# Side-chain chemistry of a minibinder against an archaeal winged-helix domain

The target, an archaeal E2F/DP family winged-helix DNA-binding domain-containing protein, presents a mixed surface: aliphatic side chains and a tryptophan lie among charged residues and exposed backbone. A binder must cover the nonpolar groups while accommodating the polar ones. Structures and binding outcomes here are all predictions, with no experimental measurements behind them.

Target sequence: MPNLEEITRKTIKLLKTSGEALTAEEIASKLNVKKRRVYDVLAVLSATNLIQIRKRGRKQVARWVGLEETSKGLTVEGRGVRIKAEIIGKVVTYPNEVVIFFKGEKATVSPLS

Starting 80-residue binder: MSKKEFNKIIKNKEKKVKNAKTAKDFEEILIELVINYFSMSKKQKKKLSKAVFKALEKNKNDDKKIQKRFKKGFERLISQ

The binder meets the target through its helices 2 and 4. Each trial edits the running best, initially this starting design, and is compared with it.

## The target's L67 loop and its surroundings

Trial 1 makes K68→Y in binder helix 4, where the lysine has no stable contact with the target. Carrying this edit, the binder is predicted to bind like the running best. The tyrosine reaches target Y94, apparently too peripheral a contact to matter, and the edit is not kept.

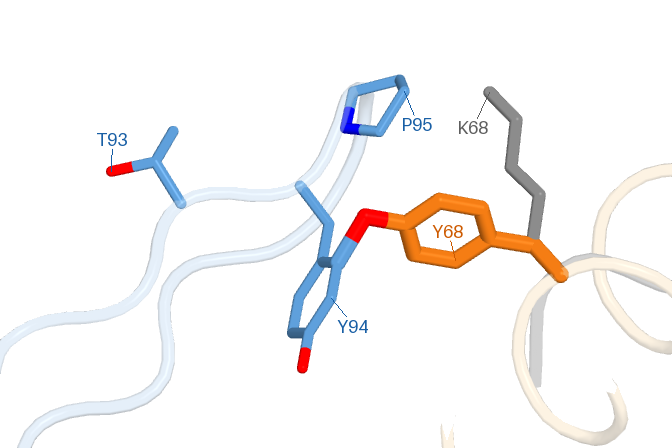
K68→Y near target T93, Y94 and P95, with the old binder overlaid on the new pose, the old side chain gray, the new one orange and target residues blue. Throughout, dashed lines are the polar contacts of just the one model drawn; the text goes by what most predictions agree on, which may be fewer bonds.

Trial 2 combines E27→K in helix 2 with Q80→R at the C-terminus. Binder E27 forms a salt bridge with target K16, hydrogen-bonds to the L67 backbone and lies against W64, G66 and L67, close to the like-charged E68; Q80 rests on target A47. With both edits in place, the binder appears to fall far below the running best in predicted binding. K27 pairs with target E68 but gives up the K16 bridge and the hydrogen bond, while R80 shifts to target A43 and V44. Charge reversal is a plausible cause, though neither edit is isolated.

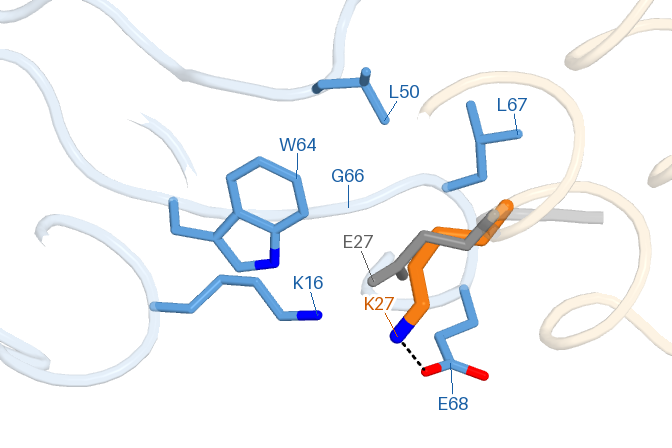
E27→K among target K16, W64, L67 and E68.

Trial 3 makes R69→Y in helix 4, replacing an arginine that leans on target L67 and hydrogen-bonds to its backbone. The variant's modelled grip is no tighter or looser than before. The tyrosine lies against target T70 instead, suggesting that the hydrogen bond is dispensable.

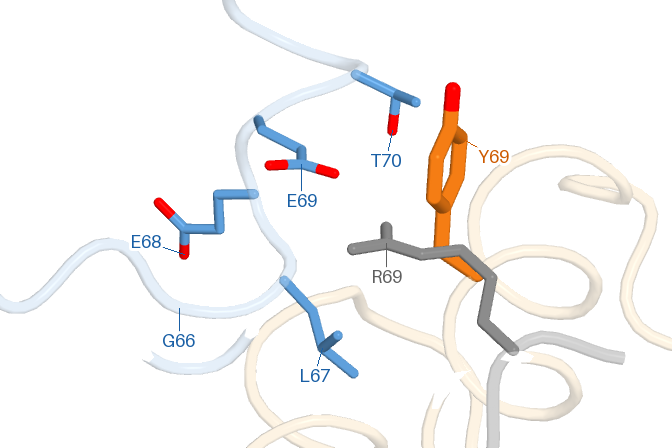
R69→Y beside the target segment from G66 to T70.

Trial 4 makes I31→L in helix 2, where the isoleucine sits against target I12 and W64. The computed outcome is strongly negative for binding. Leucine retains both partners and adds target L50, so the contacts do not explain the loss. The site may be sensitive to where the side chain branches.

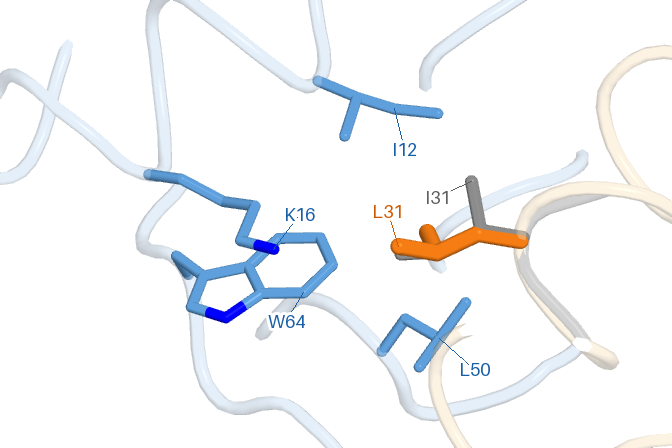
I31→L among target I12, L50 and W64.

Trial 5 pairs K24→P with R69→E. Binder K24, in helix 2, only grazes target E68, and R69 holds the L67 backbone. This variant may well bind as tightly as the running best, by prediction. The proline makes no lasting contact and the new glutamate lies against target T70. Position 69 seems to tolerate even reversed charge.

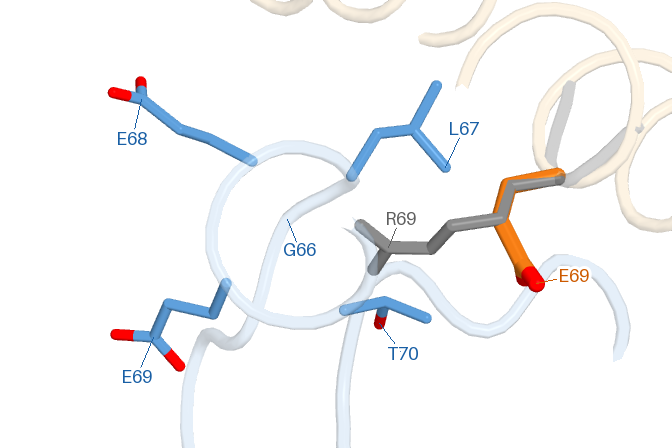
R69→E beside target L67, E68, E69 and T70.

## The target's helical face and the adjoining loops

Trial 6 makes V34→P in helix 2, where the valine contacts target T48. Carrying the proline, the binder is expected to bind far worse than the running best. P34 touches target V44, while the binder's E27, I31 and I35 lose their links to target K16, W64 and R9, respectively. Proline lacks the amide hydrogen needed within a helix, so it probably distorts this whole binding face.

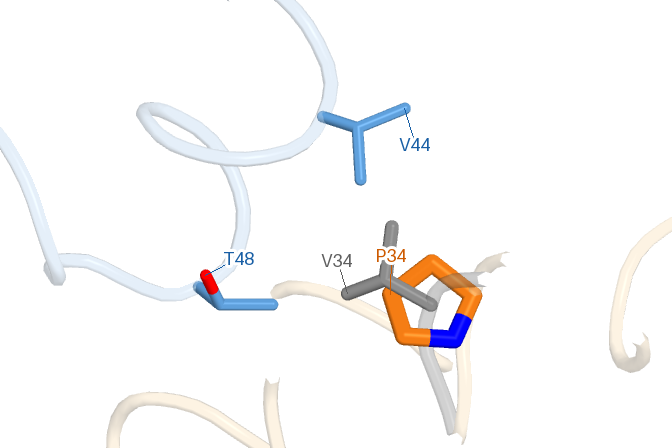
V34→P near target V44 and T48, with the old binder overlaid on the new pose.

Trial 7 makes R76→Q in helix 4, at a residue resting on target A47. With glutamine in place, the binder appears to match the running best in the model. The A47 contact persists, which suggests that it needs no positive charge.

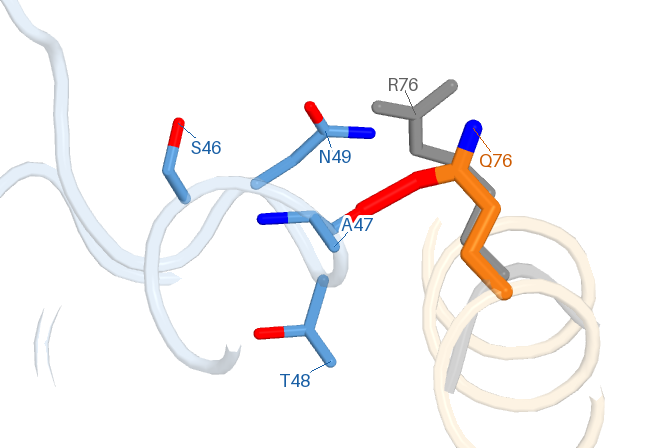
R76→Q beside target A47, T48 and N49.

Trial 8 combines E27→H and L30→Y in helix 2. Binder E27 bridges to target K16, and L30 nestles against target L50 and L67. The variant's predicted grip is much looser than before. H27 keeps the hydrogen bond to the L67 backbone but loses K16 and W64. Y30 hydrogen-bonds to the target T48 backbone, while binder I66 and F70 both leave L67. The lost charge pair and crowding by the tyrosine could each contribute.

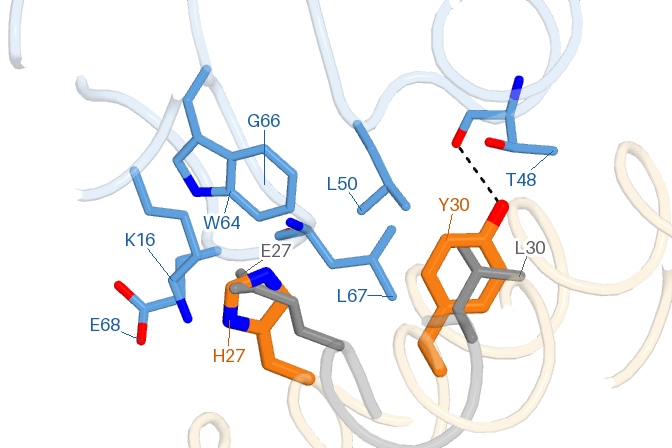
E27→H and L30→Y among target K16, T48, L50, W64 and L67.

Trial 9 makes I35→T in helix 2, where the isoleucine spans target E5, T8 and R9. The computed effect on binding is negative. Threonine retains only E5, and a new salt bridge from binder R69 to target E69 does not compensate. The smaller, more polar residue probably leaves the nonpolar parts of T8 and R9 uncovered.

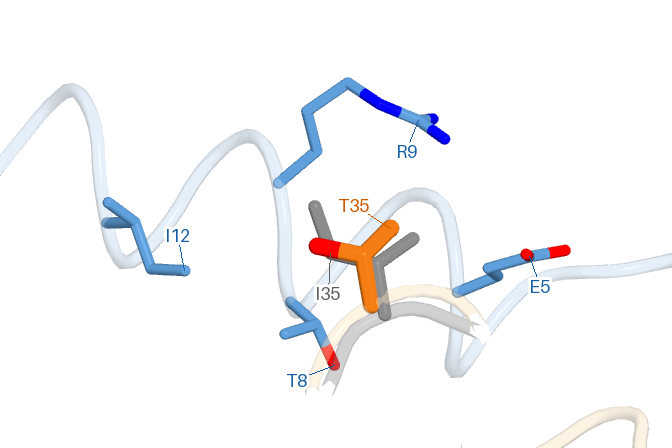
I35→T opposite target E5, T8 and R9.

Trial 10 makes L30→Y by itself, replacing the leucine that lies against target L50 and L67. Taken alone, this edit is predicted to weaken binding. The tyrosine keeps both partners and hydrogen-bonds to the target T48 backbone, but binder F70 again loses L67, suggesting a poorer fit around that leucine. The drop is smaller than in trial 8, which implies that E27→H adds a cost there.

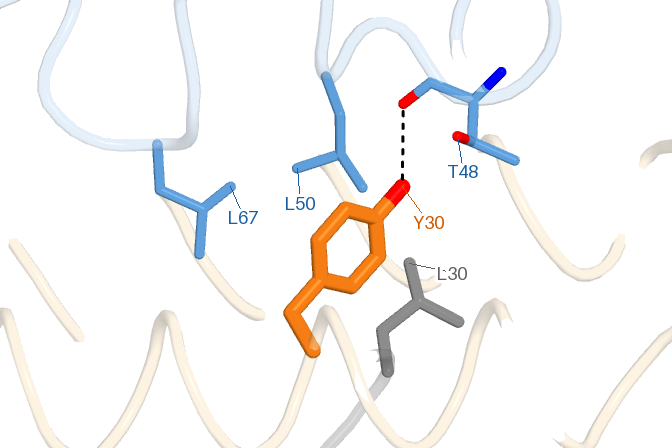
L30→Y among target T48, L50 and L67.

## Binder residues around target L67 and the N-terminal helix

Trial 11 joins I66→M to R76→Q, at helix 4 residues that touch target L67 and A47, respectively. Carrying both, the binder is modelled to bind like the running best. Methionine only brushes L67, and glutamine stays on A47. Close packing from position 66 therefore seems optional.

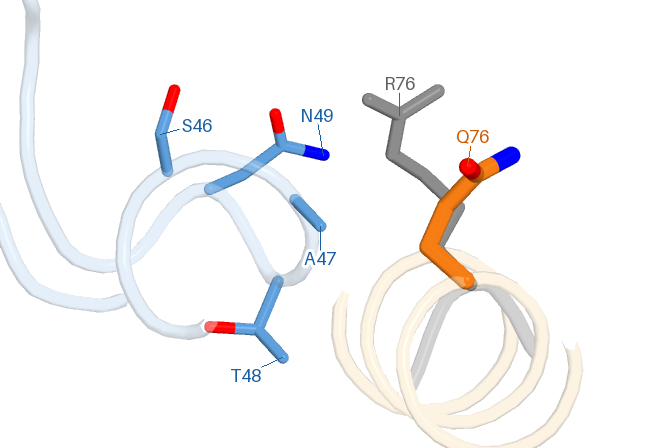
R76→Q near target S46, A47, T48 and N49.

Trial 12 combines D62→E, in a binder loop with no persistent target contact, with R69→L, at the arginine bonded to the target L67 backbone. With these in place, predicted binding appears to match the running best. E62 remains unengaged and L69 scarcely reaches target L67. As with tyrosine and glutamate, losing the arginine's hydrogen bond has no evident cost.

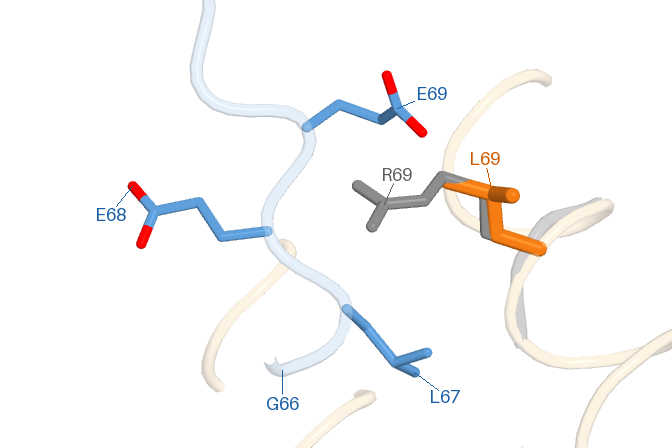
R69→L beside target G66, L67, E68 and E69.

Trial 13 makes F26→V in helix 2, where the phenylalanine has only marginal contact with target L67. The variant's computed grip is looser than before. Valine's contact is marginal too, but binder I66 loses L67. The ring may act from within the binder, supporting the residues that meet this loop.

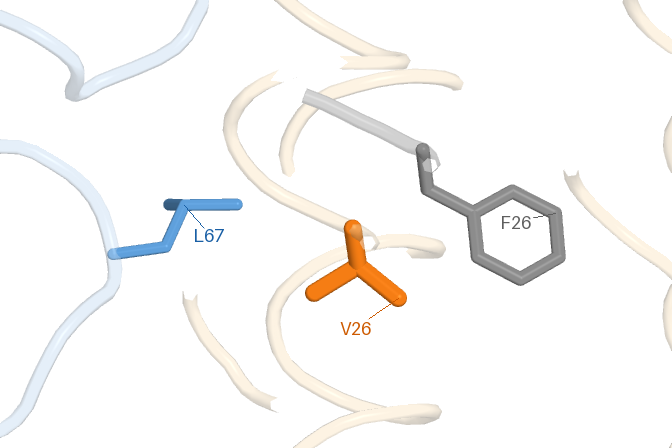
F26→V near target L67.

Trial 14 edits both ends of the helix 2 contact face with A23→R and F38→V. Binder A23 touches target E68, and F38 covers target L4, T8 and V44. The computed result is unfavorable for binding. R23 merely skims target L67, E68 and E69, while V38 touches L4 and E5 but misses T8 and V44. Reduced nonpolar coverage is a reasonable explanation, but the two edits cannot be separated.

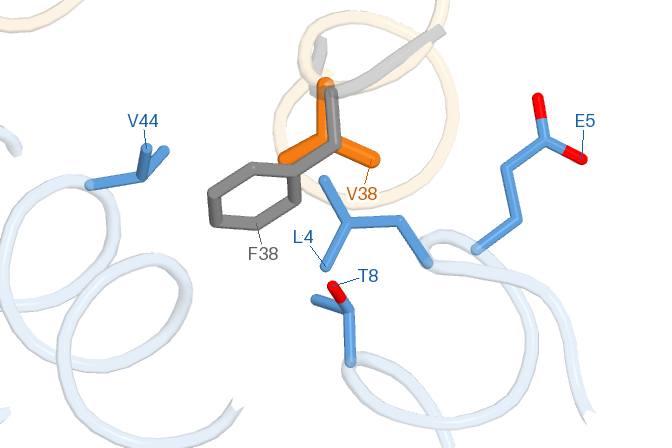
F38→V near target L4, E5, T8 and V44, with the old binder overlaid on the new pose.

Trial 15 makes L30→N, again replacing the leucine on target L50 and L67. By prediction, this variant may well bind less tightly than the running best. Like tyrosine, asparagine keeps those neighbors and hydrogen-bonds to the target T48 backbone; elsewhere, binder F38 loses target T8. Since both a larger and a more polar residue lose ground, leucine's nonpolar fit probably outweighs that bond.

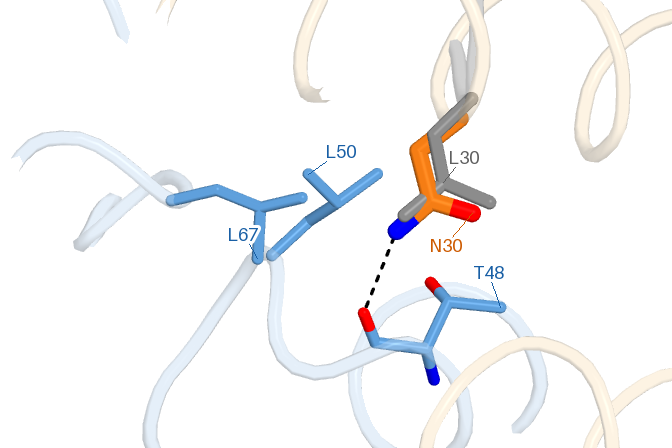
L30→N among target T48, L50 and L67.

## Helix 4 and the margins of the site

Trial 16 makes K65→R in helix 4, where the lysine just reaches target E69. Carrying arginine, the binder is predicted to bind like the running best. A salt bridge to E69 forms, but water probably competes with it at this edge. The starting design remains the running best.

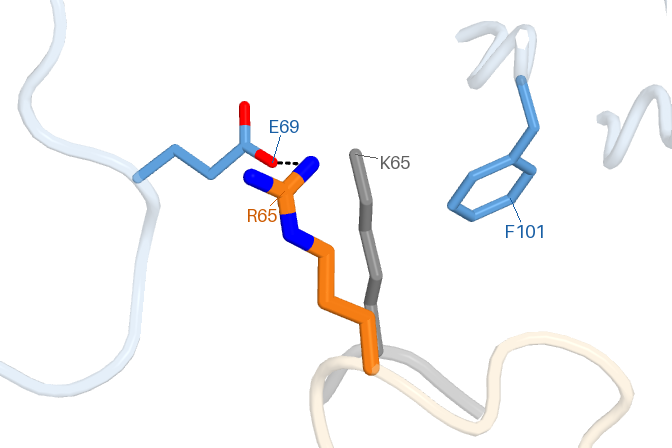
K65→R near target E69 and F101, with the old binder overlaid on the new pose.

Trial 17 makes R76→N, replacing the arginine that rests on target A47. With asparagine in place, the binder appears to outbind the running best in the model. N76 keeps the contact and adds a hydrogen bond to the A47 backbone, although binder V34 loses target T48. The short side chain likely places its amide where the longer glutamine does not. This variant becomes the running best.

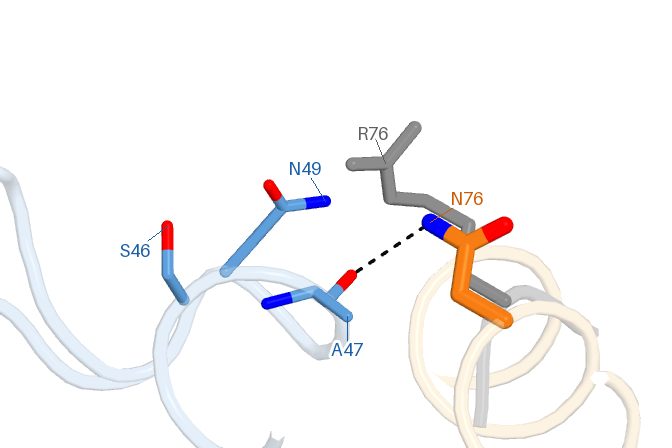
R76→N beside target S46, A47 and N49.

Trial 18 adds A23→L and G73→H. Binder A23 touches target E68, while G73, in helix 4, makes only faint contact with target T48. The variant's predicted grip is far looser than before. L23 contacts target L67 and E68, and H73 hydrogen-bonds to the T48 backbone and presses on N49 and L67. Meanwhile binder I66 and F70 lose L67, and E27 loses G66. Added bulk at either position may pry the surfaces apart, and neither edit is kept.

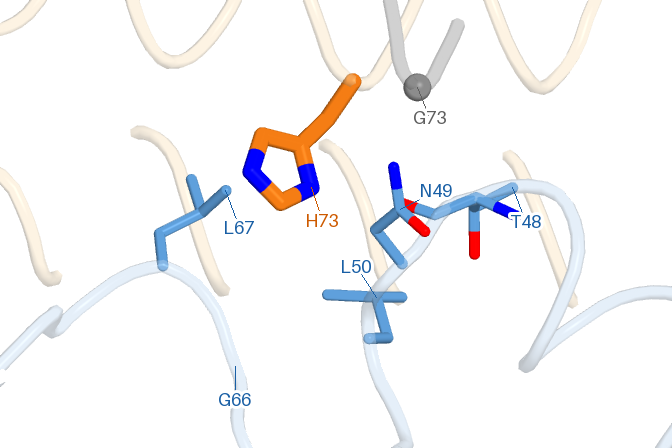
G73→H among target T48, N49, L50 and L67.

Trial 19 combines Y37→S with K68→Y. Binder Y37, in helix 2, grazes target V44, and K68 has no stable partner. The computed outcome is positive for binding, and both edits are carried forward. Neither new residue holds a target contact, while binder F38 loses V44 and S39 loses its hydrogen bond to target E5, so the contacts leave the gain unexplained. K68→Y makes no clear difference in trial 1, but on a different background, and Y37→S is never tested alone.

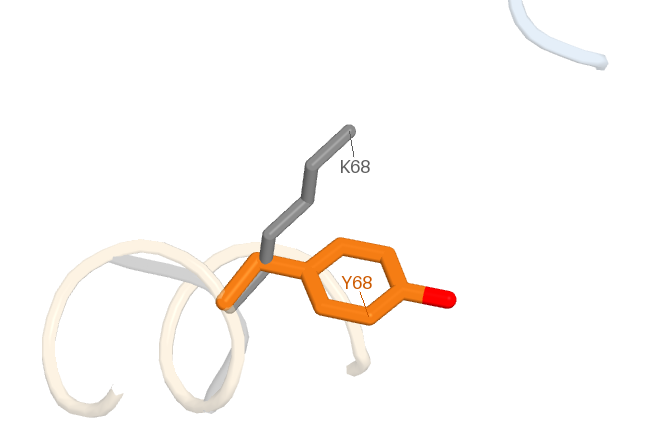
K68→Y with the old binder overlaid on the new pose and no target residue close enough to draw.

## What the target asks of a binder

The best design overall carries Y37→S, K68→Y and R76→N. It is predicted to bind better than the start, with a confidently modelled interface.

Final sequence: MSKKEFNKIIKNKEKKVKNAKTAKDFEEILIELVINSFSMSKKQKKKLSKAVFKALEKNKNDDKKIQYRFKKGFENLISQ

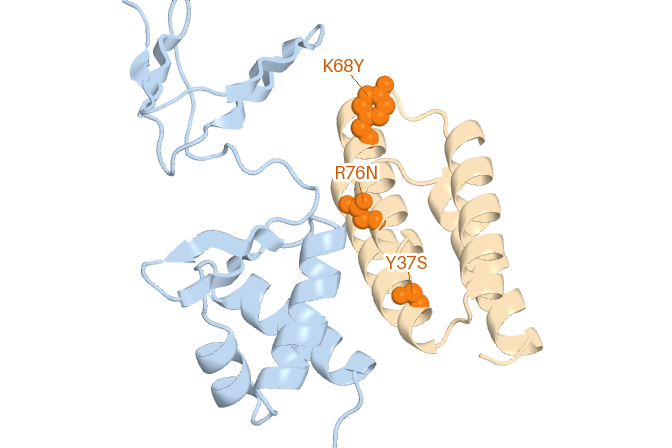
The final complex, with the target pale blue, the binder pale orange and side chains that differ from the start as orange spheres.

The predictions favor an unbroken helix 2 with closely fitted nonpolar residues: L30 against target T48, L50 and L67, I31 against I12 and W64, V34 against V44, and I35 across E5, T8 and R9. Binder F26 seems to support this face. An acidic residue at 27, paired with target K16, and a large hydrophobe at 38, over target L4 and T8, also look preferable, although that evidence comes from paired edits.

On helix 4, the predictions favor asparagine at 76, bonded to the target A47 backbone, while binder I66 and F70 cover target L67 and L77 meets T48. Positions 65, 68 and 69 accept the substitutions tried. The models argue against proline at 34, leucine at 31, smaller residues at 26 and 35, and added bulk at 23 and 73 together. They also disfavor trading the nonpolar fit at position 30 for a hydrogen bond.